Student: The target is a STAS/SEC14 domain-containing protein from Arthrobacter, possibly just one domain of it.

Target sequence: MNTSCITTTTERHPDAGETQRLTLREDGILHVWWRPSTVVSVDDARATLDASLLNPGSRRILMRMTAVTFTNAARRAICTEQGITAIALLGEDPVDRVVAAFADNAAHPAQFFTSEDAAVDWLDTFA

Starting nanobody: QVQLQESGGGLVQAGGSLRLSCAASGNIDPDLPWGWYRQAPGKEREFVAAISFEGNTDYADSVKGRFTISRDNAKNTVYLQMNSLKPEDTAVYYCASGREEYWGQGTQVTVSS

Structure prediction before any mutation:
Amino acid sequence: MNTSCITTTTERHPDAGETQRLTLREDGILHVWWRPSTVVSVDDARATLDASLLNPGSRRILMRMTAVTFTNAARRAICTEQGITAIALLGEDPVDRVVAAFADNAAHPAQFFTSEDAAVDWLDTFA
Amino acid sequence: QVQLQESGGGLVQAGGSLRLSCAASGNIDPDLPWGWYRQAPGKEREFVAAISFEGNTDYADSVKGRFTISRDNAKNTVYLQMNSLKPEDTAVYYCASGREEYWGQGTQVTVSS
């Protein structure tokens, strides 16, 4: 799959289905949303990581992961990707925080948030 | 179909300990997180503890330092070790998997002063 077909402005890829939506915002942050209860596969994670290459000098990603989990392969892909500037993981409750904690071992800055504004503010510190 | 079975509840003196178990039967996704929740009479159900597949944990402030969640993936079982129990820990304790997609029937914990 070629992730370069994902939209570069404000729209997600129209044929990606309803489990994942990717939007590169005007501030340069790639937003990914996963449908609640999704188990994020390595292919889904790879699509997100590859889409962030549309802004290769500042690969900042906001991952909206409310009520999702990740396969082992997805967690590894996220943690080991080279050249990531920062990843904010946005969730709502303590279970989301526990699921997101794998990112503490990432090769790049990663942090969990319960406020989108706080997550964006944090990602902006790397702009 | 997944079914969860809690056990290990009972009556205990304040300051004592209990260990709750929650065993899953059926084909459960090992990547799903597990949680413990509790509900005291007349109160809303509250979060107690959660554990991810990789063993990352979080706790409600009211139990932090006294309760420990753990999991045995080979047995599809999650545990809640409860130490230094207080009367306010009295509740029905429920385990859940998959963000509350699967729930157990609950086990009563009663802590007497």
């Amino acid at each position: 799959m070629n992730t370069s077909c994902i939209t570069t402005t404000t729209e997600r890829h129209p044929d990606a289905g309803e489990t994942q939506r990717l939007t590169l915002r005007e501030d340069g942050i790639l937003h990914v949303w996963w449908r609640p209860s999704t188990v994020v596969s390595v292919d889904d994670a790879r699509a997100t990581l590859d889409a962030s290459l549309l802004n290769p000098g500042s690969r900042r990603i906001l991952m909206r992961m409310t009520a999702v989990t990740f396969t082992n392969a997805a967690r590894r892909a996220i943690c080991t990707e080279q050249g990531i500037t920062a990843i904010a993981l946005l969730g709502e409750d303590p279970v989301d925080r526990v699921v997101a904690a794998f990112a503490d071992n990432a090769a790049h800055p990663a942090q969990f948030f319960t406020s989108e504004d706080a997550a964006v503010d944090w990602l902006d510190t790397f702009a | 179909q997944v079914q969860l079975q809690e056990s290990g509840g009972g009556l205990v003196q304040a300051g004592g300990s209990l260990r709750l178990s929650c065993a899953a039967s059926g084909n459960i996704d090992p990547d799903l997180p597990w949680g413990w929740y509790r509900q005291a009479p007349g109160k809303e159900r509250e979060f107690v503890a959660a554990i991810s597949f990789e063993g990352n944990t979080d706790y409600a402030d009211s139990v932090k330092g006294r309760f420990t969640i753990s999991r045995d993936n080979a047995k599809n079982t999650v545990y809640l070790q409860m130490n230094s129990l207080k009367p306010e820990d009295t509740a029905v304790y429920y385990c859940a998997s998959g963000r509350e997609e699967y729930w157990g029937q609950g086990t009563q914990v009663t802590v007497s002063s």

Numbering runs sequentially along each chain rather than by an antibody scheme. Where is the site?

Tutor: It spans the target's helical residues N72, R75 and much of P94 to N105, plus loop residues V39 and A67 to T71. All structures and binding effects here are computed, not measured.

Student: The first trial is D31→S in CDR1. The binder's D31 forms a salt bridge with target R75 and a backbone hydrogen bond to target T69. Is the mutation predicted to be affinity-enhancing, affinity-reducing or neutral?

Tutor: Affinity-reducing. The variant has no reliable modelled placement. Serine is short and uncharged, so it probably cannot replace aspartate here. We keep the starting design.

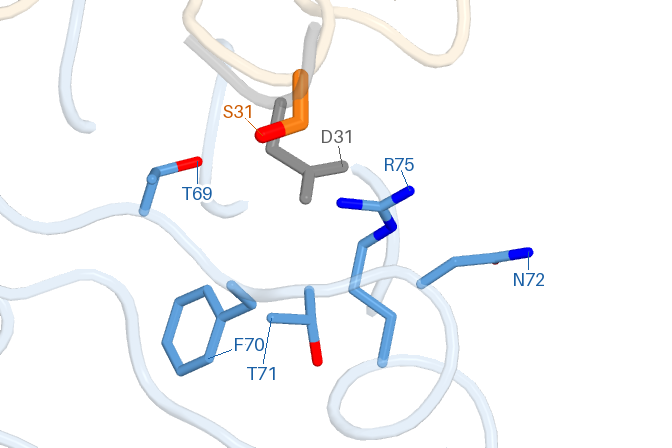
D31→S overlaid on the earlier pose near target T69 and R75, with the old side chain gray, the new one orange and target residues blue. Only one of the repeated predictions is pictured each time, with dashes for its possible hydrogen bonds; some don't hold up in repeat predictions, and the text doesn't count them.

Student: In CDR2, the binder's N56 rests against target A101. Is N56→Y bad news for predicted binding?

Tutor: No, good news: it rises. Tyrosine keeps that contact, reaches target F102 and hydrogen-bonds to target N105. Its ring likely suits the nonpolar patch while its hydroxyl serves the polar neighbour. This becomes the current lead.

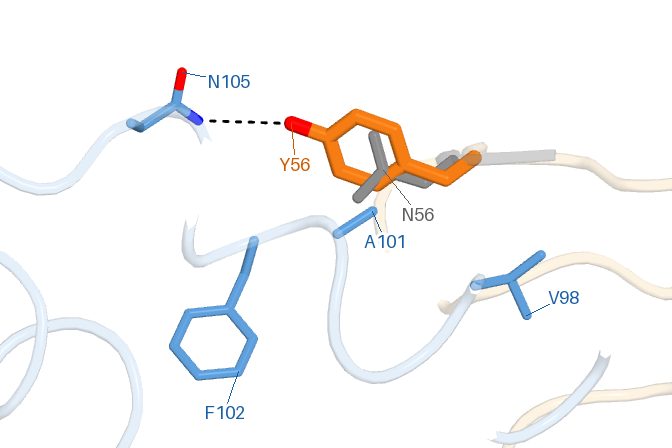
N56→Y beside target A101, F102 and N105.

Student: Back to the binder's D31, which holds target T69 and R75. Does D31→E show enhanced predicted affinity over the current lead?

Tutor: No, comparable. Glutamate keeps the backbone bond to T69 and lies against target T71, but loses the salt bridge. The gain and loss may cancel, and D31 stays.

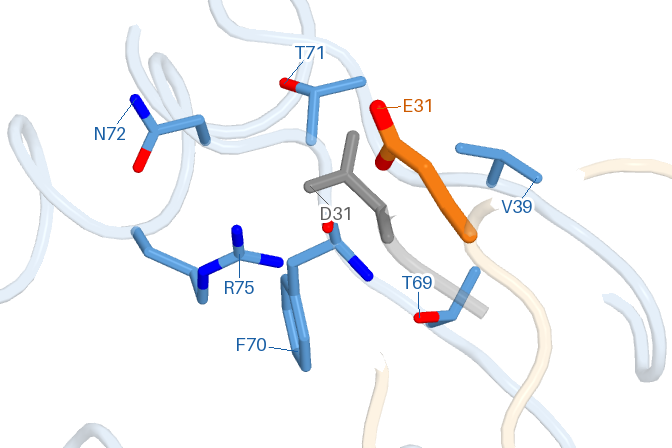
D31→E near target T69, T71 and R75.

Student: Next come S52→L, F53→Y and D58→Y together. The binder's S52 touches target V98, F53 grazes target R75, and D58 lies along target R97 in a salt bridge. Is predicted affinity better?

Tutor: No, far poorer, with no dependable binding pose. Crowding at position 52 or the lost charge at 58 could be responsible, but this trial cannot separate them. All three are dropped.

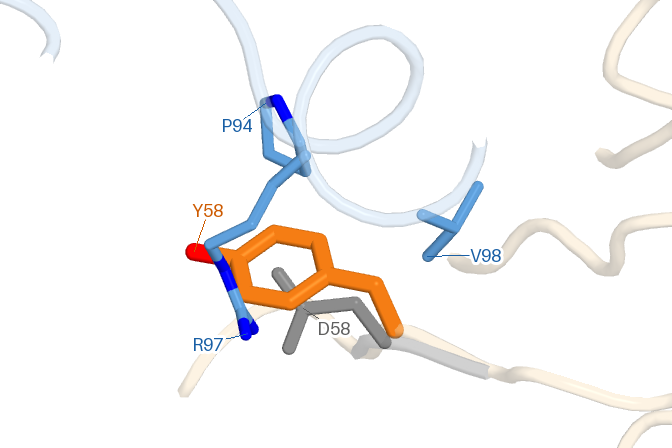
D58→Y overlaid on the earlier pose near target P94, R97 and V98.

Student: The binder's E54 packs against target R75 and pairs with its charge. How would you classify E54→Y in the predictions?

Tutor: As affinity-reducing, and the model cannot place the variant with confidence. A ring can lie against arginine, but apparently does not make up for the missing negative charge. E54 stays.

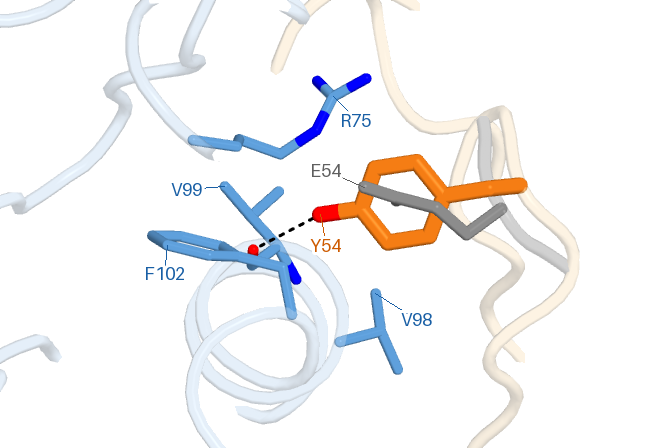
E54→Y near target R75, V98 and F102.

Student: And E54→W, replacing that same partner of target R75? Does predicted binding suffer?

Tutor: Yes, it does. Tryptophan contacts target R75 and V99, but the salt bridge goes. The binder's S52 also loses target V98, and its R99 loses target V95, suggesting that the bulk disturbs the wider fit. We discard it.

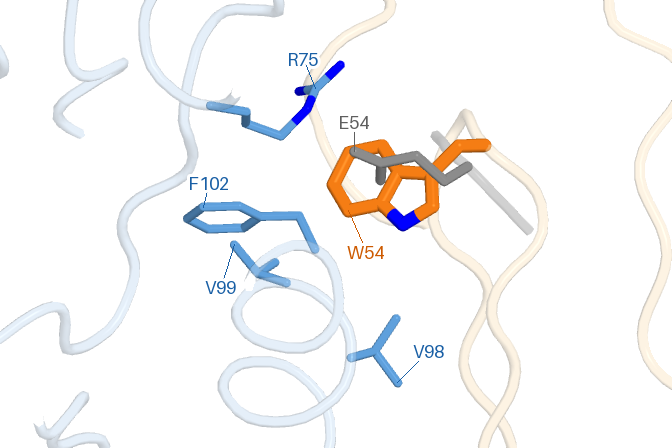
E54→W near target R75, V98 and V99.

Student: D58→A changes only the binder residue that lies along target R97 and bridges to it. Is modelled affinity enhanced?

Tutor: No, diminished, and no convincing pose emerges. Since this mutation stands alone, it suggests that the aspartate matters, probably through its charge pairing. D58 stays.

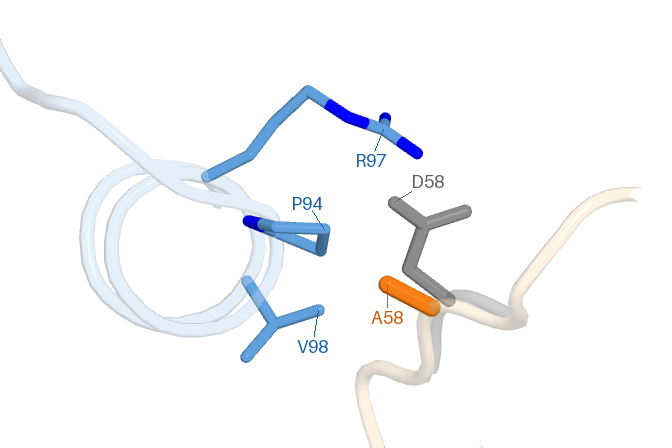
D58→A overlaid on the earlier pose near target R97.

Student: E54→D shortens the binder side chain that packs and pairs with target R75. Does that give better predicted affinity than the current lead has?

Tutor: Yes, better. The salt bridge survives, though the packing does not. A shorter acid has less flexibility to give up on binding, which may explain the gain. With both aromatics faring worse, charge seems to count for more than bulk here. D54 joins the current lead.

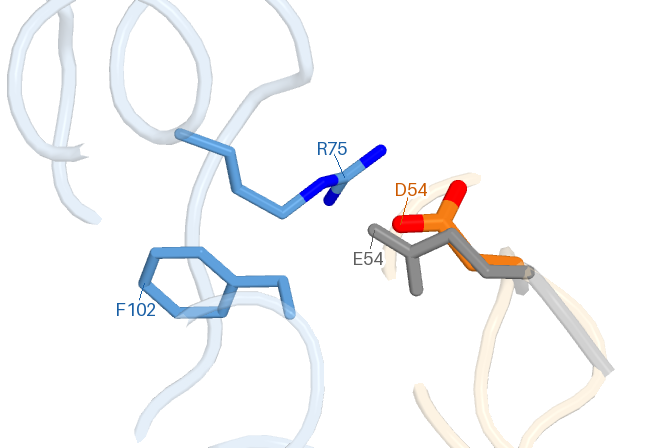
E54→D beside target R75 and F102.

Student: In CDR3, the binder's R99 touches target A67 and forms salt bridges with target E92, D93 and D96. Which class does the prediction give R99→H?

Tutor: Affinity-enhancing. Histidine nestles against target A67, V68 and V95, and hydrogen-bonds to D96 and the backbone of V68. A compact ring with directed bonds may be worth more than a flexible arginine's salt bridges. We carry H99 forward, although the binder's E100 now sits near a like charge, target D93.

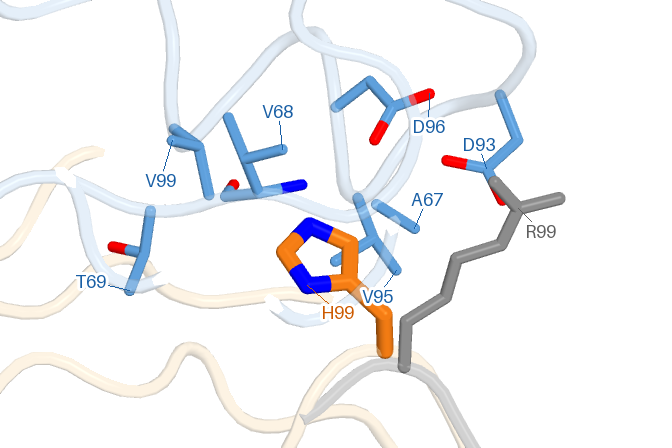
R99→H among target A67, V68, V95 and D96.

Student: Now P33→T, S52→Y and F53→R. The binder's P33 sits on target V95 and V99, S52 on target V98, and F53 at this stage on target T69, R75 and V99. Bad news for predicted binding?

Tutor: Yes, it falls steeply, leaving no trustworthy pose. Losing proline could loosen CDR1, tyrosine could crowd V98, and arginine could repel R75. None can be singled out, and none is kept.

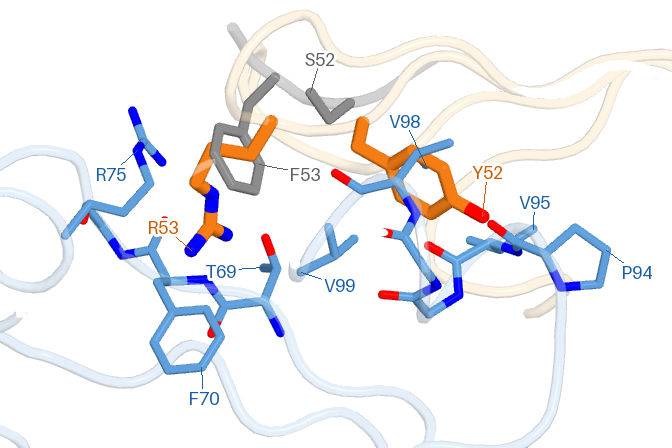
F53→R and S52→Y overlaid on the earlier pose near target R75, V98 and V99.

Student: The binder's W34 has no consistent contact with the target. Does W34→Y enhance computed affinity?

Tutor: No, it is comparable. Tyrosine makes no lasting contact either, so this position probably contributes little directly. The binder's H99 loses its bond to the target's V68 backbone without evident cost. W34 stays.

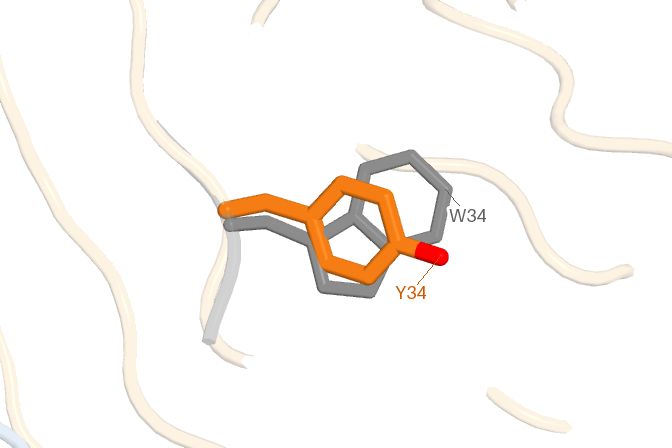
W34→Y, with no target residue close enough to be drawn.

Student: Consider I51→V, Y56→S and D58→M. The binder's I51 brushes target V98, Y56 engages target A101, F102 and N105, and D58 pairs with target R97. Is affinity expected to be better?

Tutor: No, far poorer. Valine still brushes V98, serine only skims V98 and A101, and methionine touches target P94 and R97 without a salt bridge. The binder's D54 also loses its bridge to target R75, while A50 and H99 each lose a contact. Earlier single mutations make positions 56 and 58 the likely culprits. The current lead stands.

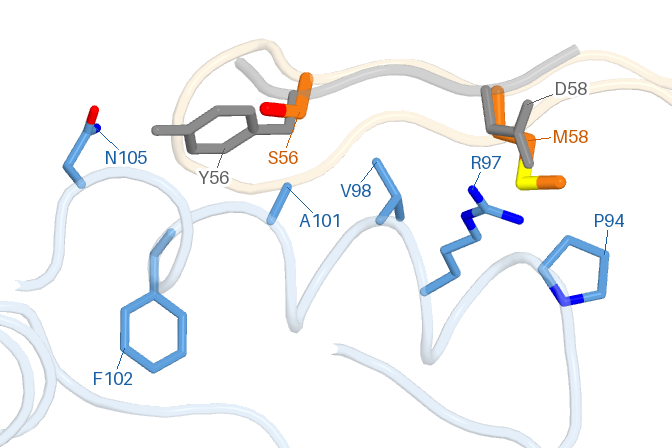
D58→M and Y56→S near target R97, A101, F102 and N105.

Student: Next are D29→F, D31→E and E101→Q. The binder's D29 and E101 just reach target V39 and S37, respectively. Its D31 contacts target T69 and F70 and bridges to R75. What is the predicted class?

Tutor: Affinity-enhancing. F29 settles against target V39, a natural nonpolar pairing. E31 lies against target T71 and N72, bonds to the N72 backbone and this time keeps the R75 bridge. The binder's Q101 makes no steady contact. Elsewhere, its D58 gains target P94 and its H99 loses the V68 backbone bond. D31→E alone was neutral in an earlier setting, so F29 may be helping, but the credit is shared. All three enter the current lead.

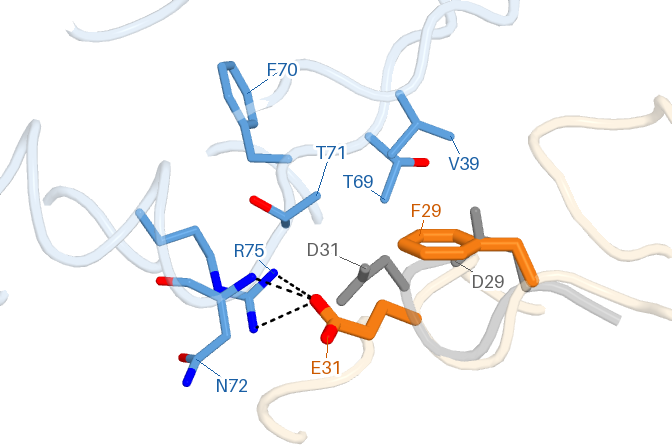
D31→E and D29→F near target V39, T71, N72 and R75.

Student: E31→W replaces the binder's link to target T71, N72 and R75. Does that hurt predicted binding?

Tutor: Yes. Tryptophan lies against target V39, T69 and T71 and makes a backbone bond to T69, but gives up the N72 bond and the salt bridge. The binder's D58 also loses target P94. As with serine, removing the acid seems costly, so E31 stays.

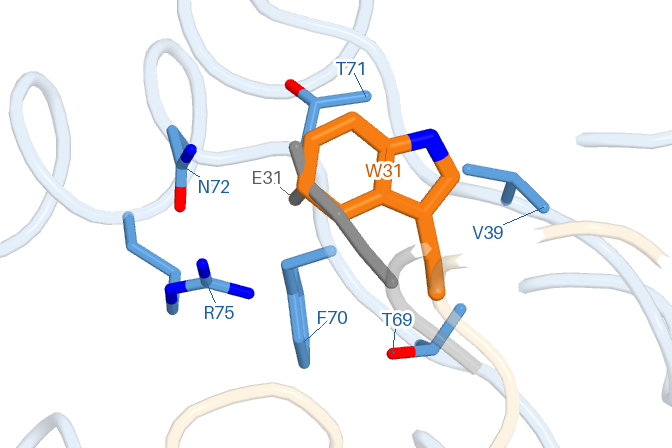
E31→W near target V39, T69, T71 and R75.

Student: What about L32→N, F53→Y and E100→G? The binder's L32 rests on target T69, F53 grazes target R75, and E100 lies near target D93. Is modelled affinity enhanced over the current lead?

Tutor: Yes, enhanced. N32 only brushes T69, Y53 still grazes R75, and G100 has no regular contact. However, the binder's F29 gains T69, and its H99 regains packing and the backbone bond with target V68. Relieving the repulsion with D93 plausibly lets CDR3 settle, though no trial isolates that. All three are kept.

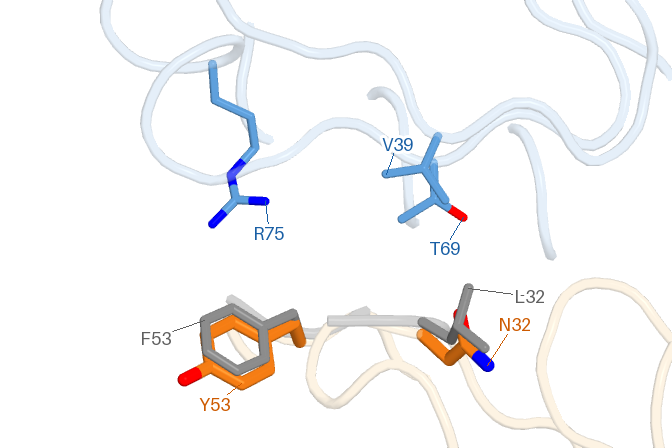
L32→N and F53→Y near target V39, T69 and R75.

Student: Then E31→D, D54→H and D58→G. The binder's E31 touches target T71 and N72, both E31 and D54 bridge to target R75, and D58 bridges to target R97. Is predicted affinity better?

Tutor: No, far poorer. D31 touches target V39, H54 packs and hydrogen-bonds with R75, and G58 hardly reaches target V98. The binder's F29 loses target V39 and T69, and its A50 loses target V95. The salt bridges to both arginines vanish, probably the main cost, though the blame cannot be divided. We keep none of these.

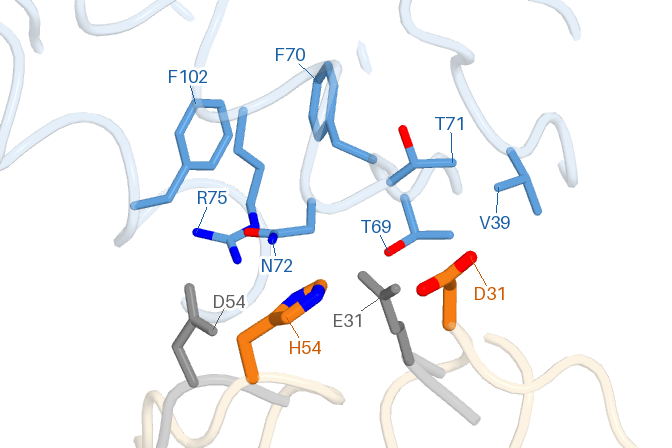
E31→D and D54→H near target V39, N72 and R75.

Student: Which design is best overall?

Tutor: The one carrying D29→F, D31→E, L32→N, F53→Y, E54→D, N56→Y, R99→H, E100→G and E101→Q. It is predicted to bind far better than the start, with a confidently modelled interface.

Final sequence: QVQLQESGGGLVQAGGSLRLSCAASGNIFPENPWGWYRQAPGKEREFVAAISYDGYTDYADSVKGRFTISRDNAKNTVYLQMNSLKPEDTAVYYCASGHGQYWGQGTQVTVSS

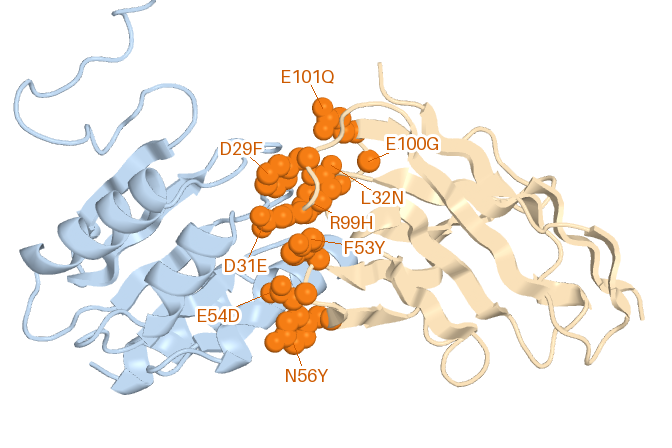
The whole final complex, with the target pale blue, the binder pale orange and side chains that differ from the start as orange spheres.

Student: So what does this target want from a binder?

Tutor: The predictions favor acids facing its arginines: aspartate or glutamate at binder position 31 and preferably aspartate at 54 for target R75, and aspartate at 58 for target R97. The binder's P33, F47, A50 and S52 cover the nonpolar patch of target P94, V95, V98 and V99, mostly with small side chains.

Around that core, they favor tyrosine at binder position 56 for target A101, F102 and N105, and histidine at 99 for target A67 to T69, V95 and D96. Phenylalanine at 29 against target V39 and no acid at 100 near target D93 also look useful, though each comes only in a combination.

They argue against removing the acids at 31, 54 or 58, or trading them for bulky rings, even ones that add contacts. Enlarging the binder's S52 looks risky too, but that evidence comes only from combined mutations.